# Fitting a minibinder to lumazine synthase, swap by swap

A tryptophan sits in a loop of bacterial 6,7-dimethyl-8-ribityllumazine synthase, an enzyme of riboflavin biosynthesis. Its broad ring is the most distinctive feature of a site that also includes a lysine-bearing helix and a neighbouring strand. The binder has 91 residues and meets this surface with two helices and a C-terminal tail.

Target sequence: MNNVLIVHTSWYENYISQMIKVSSKILNNDFKFSIAKAPGAIELAALAKNKLSKNDFVGVIFMGIIIRGETSHYDLVTQETFRSIGSLAENYCDIAIINNVLCVENEKQLIERLEKNTKNNTNALINLIDEKSD

Starting binder: NAFLRREIRRLSRQKETVIHAEVAVESRIDRTEKRLAAARAGGPGDPAEFEAELRRLRARAVVLGRESAEVVAELEAVQALYNYLNGKEPH

Co-folded model of the target and the binder:
């Protein structure tokens, strides 16, 4: 059975666990899944690269939560996270790579978006795996 | 500090184990529900046996769900304490 890698952050563990459960329930129909935990969002792509060098995966989905604070820290973390995941996806073009890092202004937005975004991105991952598997 | 790191590692592994078990039980529920529907429509198998299996699997799913919630809550608390003591910000 084809294996999918879930790479998630260590912040907001309750919500991250909800994301993992939503995604893994959908994935388990046709895939195995493996889970890797990074300290934070800016470490996600590098950890995924490390795991990809050691095992075969048909897809990777990133899970994380970045909530805006009072400083430009949010912008810096968000920009680097999305840049590094994009770079990984271009370099590993045979692997389907989907970003489910939610960048929100507050917890209310997170709660409102968590399930829907995670379902949509998990389905996008499955579709992308199919498109790349010909 | 070493204690907290060890606890975070232990709880993270426990969380992953419970998630895998939950997903496995849900897959068995789905398969058994399909078998029950087929048996009720005249297909193979005894509907009563499938119904009994579903009751056991659903009870297992409830137990795993409670265990998962407990582990995640404990992990969140330990992680927050560790981050606080080490001056870390979310990233």
């Amino acid at each position: 059975m084809n294996n999918v890698l879930i790479v998630h952050t260590s912040w907001y563990e309750n919500y991250i666990s909800q994301m993992i459960k939503v995604s893994s329930k959908i994935l388990n129909n046709d895939f195995k899944f493996s889970i890797a935990k990074a300290p934070g969002a800016i470490e996600l792509a590098a950890l995924a690269k490390n795991k990809l060098s050691k095992n075969d995966f048909v897809g990777v989905i990133f899970m994380g939560i970045i909530i805006r604070g009072e400083t430009s820290h949010y912008d810096l973390v968000t920009q680097e996270t999305f840049r590094s995941i994009g770079s990984l996806a271009e370099n590993y073009c045979d692997i389907a790579i989907i970003n489910n890092v939610l960048c929100v202004e507050n917890e209310k937005q997170l709660i409102e978006r968590l399930e829907k975004n995670t379902k949509n991105n998990t389905n996008a991952l499955i579709n992308l795996i199919d498109e790349k598997s010909d | 500090n070493a204690f907290l790191r060890r606890e975070i590692r232990r709880l993270s592994r426990q969380k992953e184990t419970v998630i895998h078990a939950e997903v496995a039980v849900e897959s068995r529920i789905d398969r058994t529900e399909k078998r029950l529907a087929a048996a009720r429509a005249g297909g193979p198998g005894d509907p009563a046996e499938f119904e009994a299996e579903l009751r056991r699997l659903r009870a297992r799913a409830v137990v795993l769900g409670r265990e998962s919630a407990e582990v995640v809550a404990e992990l969140e608390a330990v992680q927050a304490l560790y981050n606080y003591l080490n001056g870390k910000e979310p990233h």

Every structure and binding outcome described here is computed, not measured.

At the start, the binder's first helix lies against the target's I20, F33 and I35, its second helix crosses target E13 and N14, and its tail gathers around the tryptophan, W11. Each candidate makes swaps in the template, meaning the best binder so far.

## Candidate 1: S12D + A77S + K88L

This candidate outperforms the starting design in silico and becomes the template. On the first helix, D12 turns a hydrogen bond with target K37 into a salt bridge, though it also brings negative charge close to target E13. In the tail, L88 rests against target W11 as the lysine did, while position 77 on the second helix has no lasting contact in either form. The salt bridge is a tempting explanation, but this comparison cannot separate the swaps.

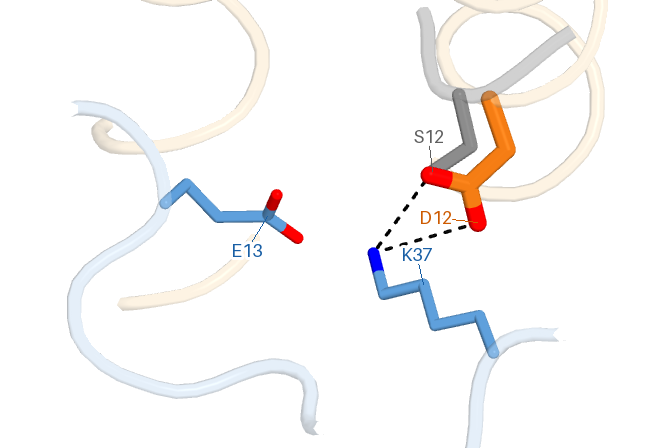
S12D beside target E13 and K37, with the old side chain in gray, the new one in orange and target residues in blue. These views use one predicted model apiece and draw its polar contacts as dashes; some don't hold up in repeat predictions, and the text doesn't count them.

## Candidate 2: S68T

Predicted affinity is essentially unchanged, so the template keeps S68. This second-helix serine only grazes target S17, and threonine makes no consistent contact. Its extra methyl group apparently finds nothing useful to do.

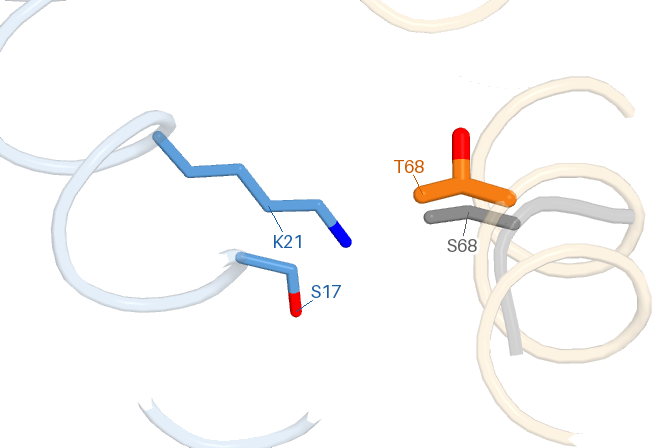
S68T with target S17 and K21.

## Candidate 3: E26S

Predicted affinity rises, and S26 joins the template. The first-helix glutamate forms a salt bridge with target K25, whereas serine stays against that lysine and hydrogen-bonds to it. Far away, binder P90 loses a backbone hydrogen bond to target H73. These contacts do not readily explain the gain, though a short side chain may cost less to hold in place.

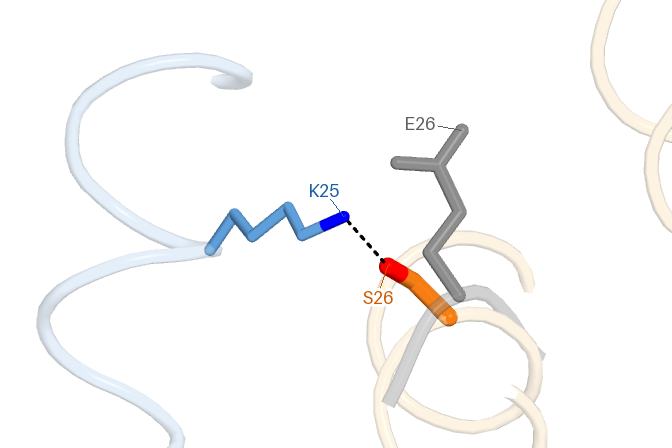
E26S next to target K25.

## Candidate 4: E16I + V23L + Q79I

The combination underperforms badly in silico and is dropped. In the template, binder E16 leans on target I35, binder V23 nestles among target S24, N28 and F33, and Q79 on the second helix hydrogen-bonds to target K37. The variant cannot be placed reliably, so its contacts are unknown. Leucine may crowd the valine's niche, and an isoleucine side chain cannot supply the hydrogen bond, but no single swap can be blamed.

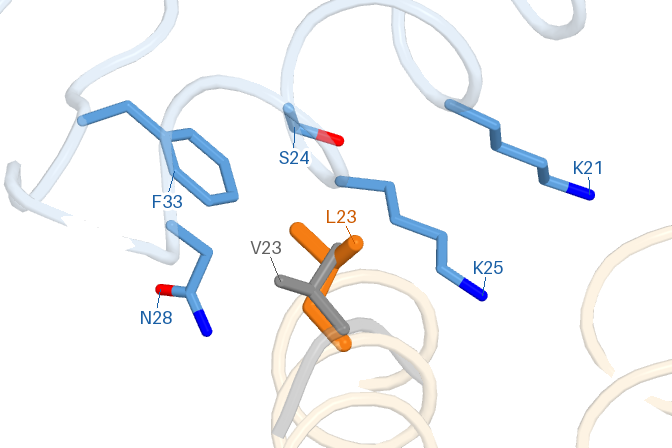
V23L laid onto the template's pose, among target K21, S24, K25, N28 and F33.

## Candidate 5: E22N + S26M + L88I

These swaps are expected to hurt severely, and the template stands. The original residues provide a salt bridge from binder E22 to target K21, a hydrogen bond from binder S26 to target K25, and contact between binder L88 and target W11. No dependable bound arrangement emerges for the variant. Weaker polar pairing with the lysines is a plausible cause, though the reshaped side chain at 88 could also contribute.

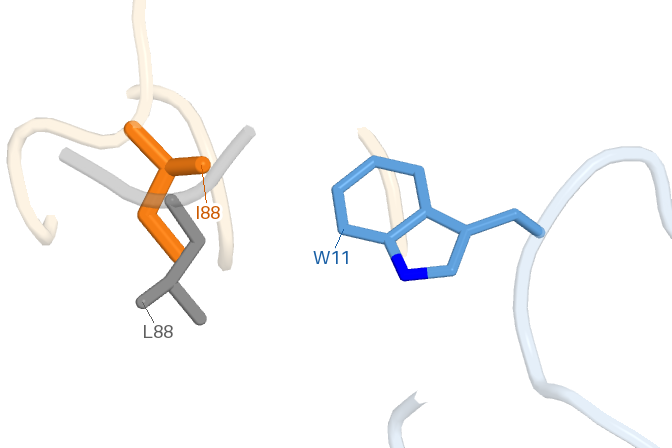
L88I near target W11, overlaid on the template's pose.

## Candidate 6: E16D

Shortening this first-helix side chain is expected to help, and D16 is carried forward. Aspartate keeps both the negative charge and the contact with target I35. The visible change is next door, where binder K15 gives up a salt bridge with target E13 and hydrogen-bonds to target H8. The shorter acid may fit better against the strand and let its neighbour settle differently.

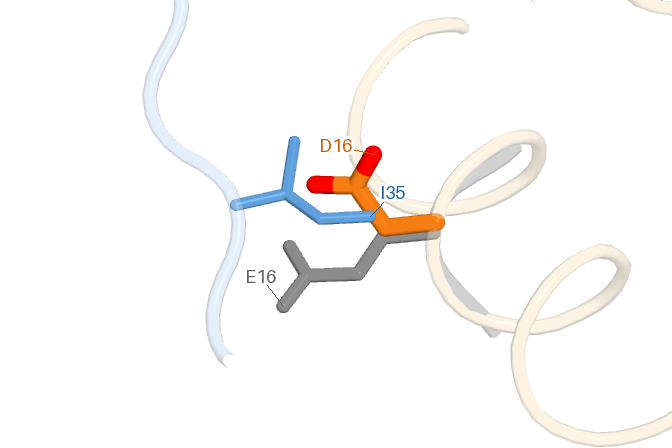
E16D against target I35.

## Candidate 7: E76Y

Predicted affinity falls, so E76 stays. From the second helix, this glutamate lies against target E13 and N14 and hydrogen-bonds to their backbone. Tyrosine retains only a contact with N14, while binder K15 regains its salt bridge with E13. Backbone NH groups at the start of a helix are natural partners for a carboxylate, which probably explains why an aromatic ring substitutes poorly.

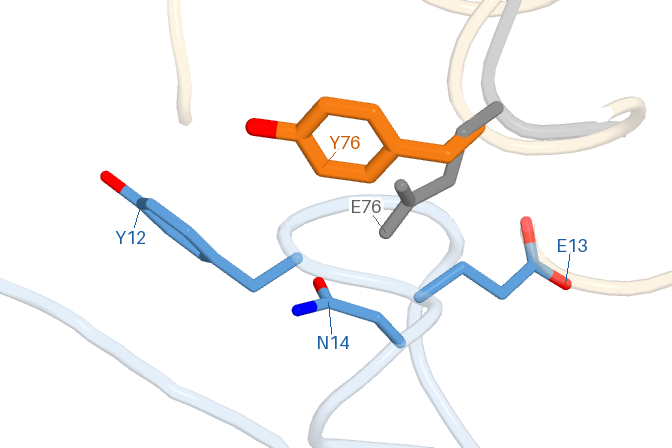
E76Y with target Y12, E13 and N14.

## Candidate 8: S26D + E67R + H91R

This set underperforms the template in silico and is not kept. The binder's terminal H91 fits against target W11 and G40, hydrogen-bonds to target E43 and pairs backbone to backbone with target A41. Arginine keeps the W11 contact and forms a salt bridge with E43, but loses G40 and A41.

Binder D26 touches target K25 without serine's hydrogen bond, and position 67 has no lasting contact either way. Binder E22 also loses its close fit against target K21, and binder Q79 its bond to target K37. The cost could come from any of these changes.

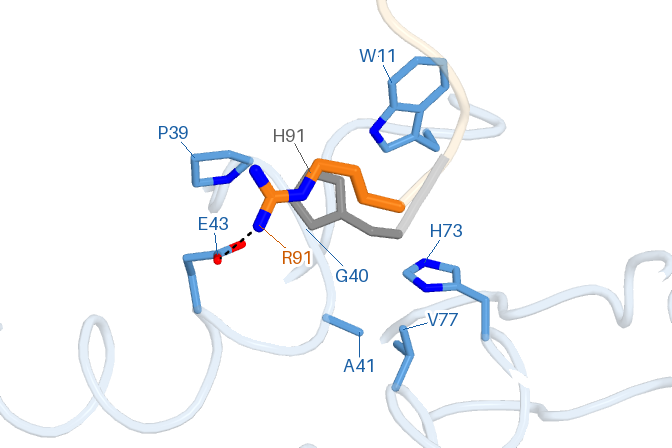
H91R amid target residues including W11, G40, A41 and E43.

## Candidate 9: L88K

Restoring lysine makes no appreciable difference to predicted affinity, and the template retains L88. Both residues lie against target W11, and binder H91 gains a hydrogen bond to that tryptophan. Lysine's hydrocarbon stem can presumably cover the ring about as well as leucine does.

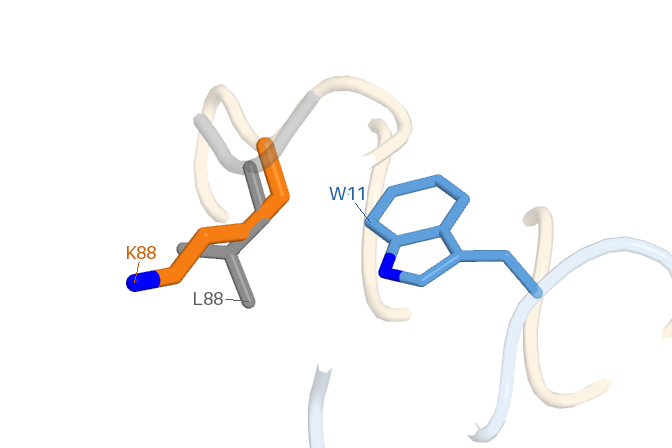
L88K beside target W11.

## Candidate 10: D12S

The candidate ties with the template in silico, so D12 remains. Serine replaces the salt bridge to target K37 with a hydrogen bond and removes the like-charge encounter with target E13. The lost attraction and relieved repulsion may roughly cancel, a reason for caution in crediting this salt bridge for candidate 1.

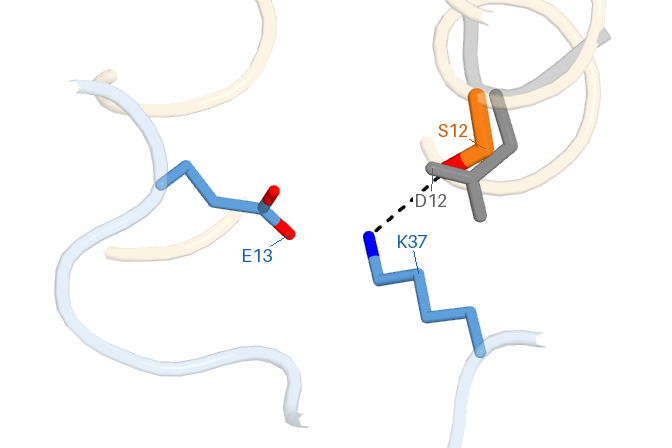
D12S with target E13 and K37.

## Candidate 11: L75F

Predicted affinity falls sharply, and L75 is retained. The second-helix leucine sits against target E13, whereas phenylalanine merely brushes target S10 and the binder shifts position. On the first helix, D12 loses its close fit against target K37, and D16 leaves target I35. Binder K15 moves from target H8 to E13, ending up near the like charge of K37. The ring seems too bulky for this spot, with effects that spread to the other helix.

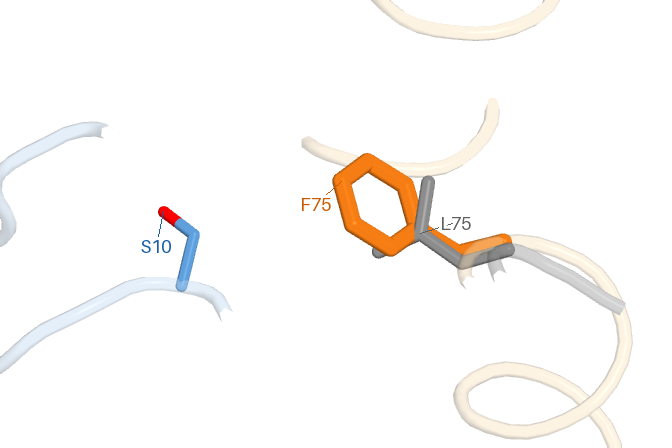
L75F near target S10, with the old binder laid onto the new pose.

## Candidate 12: S27G + S77A + L88K

Together these swaps outperform the template in silico, and all are carried forward. On the first helix, glycine gives up serine's hydrogen bond to target N28 and only skims that residue, while binder V23 gains contact with target K25. Position 77 still has no regular partner, and binder K88 stays on target W11. Removing a side chain may let the helix settle more snugly. However, only L88K has been tested alone, with a neutral result, so the source of the gain is uncertain.

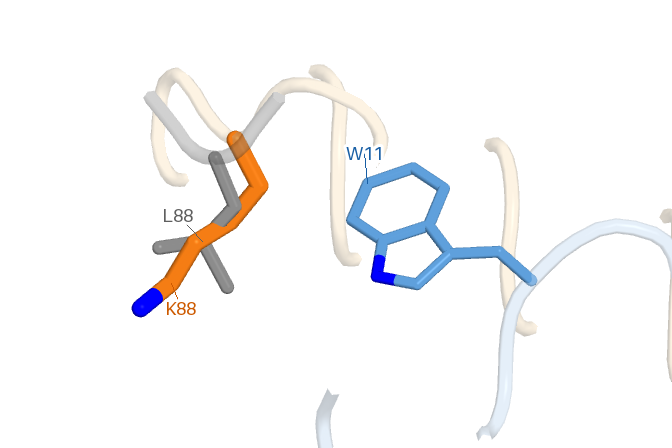
The L88K swap of this combination, with target W11.

## Candidate 13: H20N + S26E + N83R

This trio is expected to hurt greatly and is set aside. On the first helix, H20 hydrogen-bonds to the backbone of target F33 and lies against F33 and I35, while asparagine hardly reaches F33. Binder E26 makes only glancing contact with target K25, where serine sat close. Binder I19 and V23 also lose touch with target I20 and K25, respectively.

On the second helix, R83 keeps the contact with target W11 and adds hydrogen bonding to target S10, whose backbone now bonds to binder Q79 too. Those gains apparently cannot offset a loosened first helix, although the swaps' individual effects are unresolved.

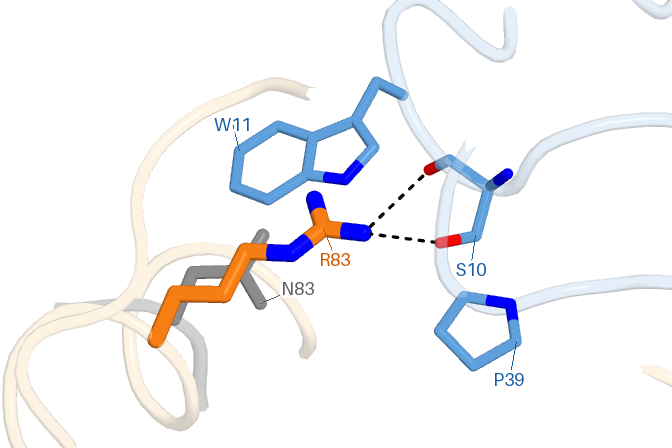
N83R with target S10, W11 and P39.

## Candidate 14: I19Y

Tyrosine underperforms by a wide margin in silico, leaving I19 in place. This first-helix isoleucine makes a hydrophobic contact with target I20, and the variant yields no trustworthy placement. A long ring with a polar tip probably cannot fit the space that isoleucine fills.

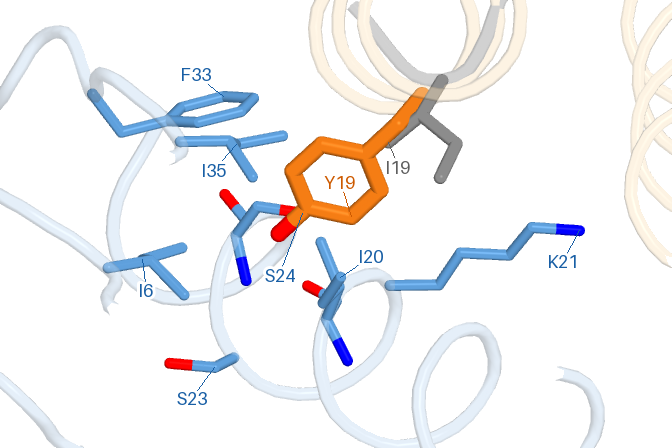
I19Y laid onto the template's pose, with nearby target residues including I20, F33 and I35.

## Candidate 15: S68Q

Predicted affinity falls with glutamine, so the template is unchanged. Binder S68 now hydrogen-bonds to target K21. Glutamine keeps that bond, presses against the lysine and also bonds to target S17. Elsewhere, binder I19 gains contact with target F33, but binder E22 no longer fits closely against K21. The longer side chain may compete with E22 for room, showing that extra contacts need not improve a prediction.

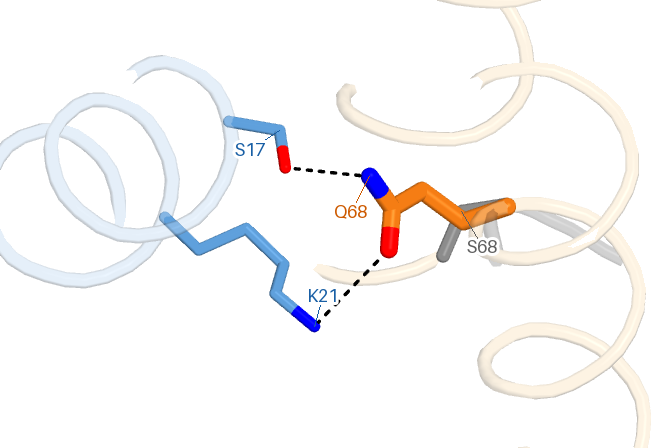
S68Q alongside target S17 and K21.

## Candidate 16: D16F

The swap is expected to hurt substantially, and D16 stays. Phenylalanine still touches target I35, seemingly a good hydrophobic match. Yet binder K15 loses its hydrogen bond to target H8, and binder H20 loses both its bond to the target F33 backbone and its contact with I35. Given that aspartate also beats glutamate here, bulk probably pushes the neighbours away from their partners.

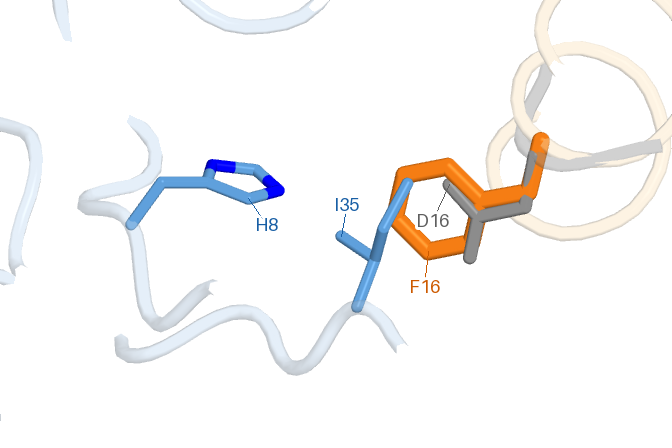
D16F with target H8 and I35.

## Candidate 17: Q79W

Predicted affinity drops steeply, and the template keeps Q79. Glutamine hydrogen-bonds to target K37, whereas tryptophan lies against target S10 and W11. The aromatic contact appears to be poor compensation for taking a polar partner away from the lysine, and the ring's size may add to the cost.

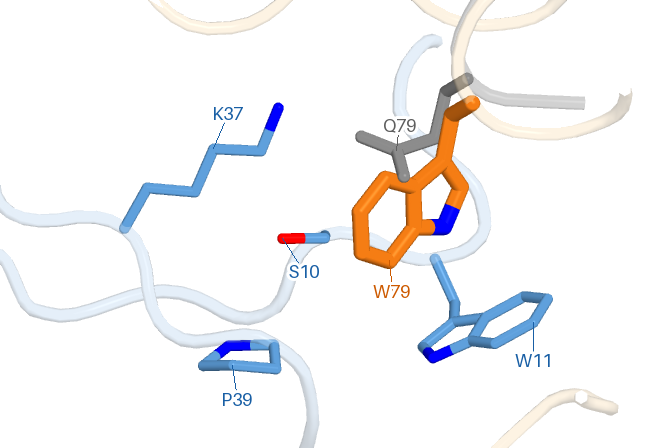
Q79W among target S10, W11, K37 and P39.

## The best design and what the target wants

Candidate 12 is the best of the series and far outperforms the starting design in silico. Its net changes are S12D + E16D + E26S + S27G, since positions 77 and 88 have returned to their starting residues.

Final binder: NAFLRREIRRLDRQKDTVIHAEVAVSGRIDRTEKRLAAARAGGPGDPAEFEAELRRLRARAVVLGRESAEVVAELEAVQALYNYLNGKEPH

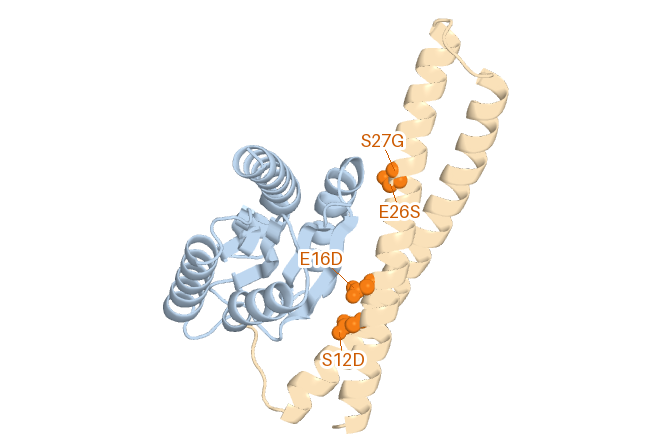
The final complex, with the target in pale blue, the binder in pale orange and side chains that differ from the start as orange spheres.

Along the binder's first helix, the predictions favor a close fit with modest side chains: I19 against target I20, and a short aspartate at 16 beside target I35. The best design also keeps H20 bonded to the target F33 backbone, a compact V23 beside that ring and glycine at 27, though these positions vary only in combinations. At 26, a small serine is preferred to glutamate opposite target K25.

On the second helix, they favor leucine at 75 against target E13, a carboxylate at 76 for the backbone of target E13 and N14, and a polar glutamine at 79 for target K37. A small residue at 68 appears to leave room for binder E22 to pair with target K21.

Around target W11, the modelled interface relies on binder N83, K88, P90 and H91, with the histidine also pairing with the backbone of target A41. Position 88 accepts lysine or leucine, much as position 12 accepts serine or aspartate.

Above all, the predictions favor keeping large aromatic rings out of binder positions 16, 19, 75, 76 and 79, and avoiding new contacts that come at the expense of a neighbour's fit.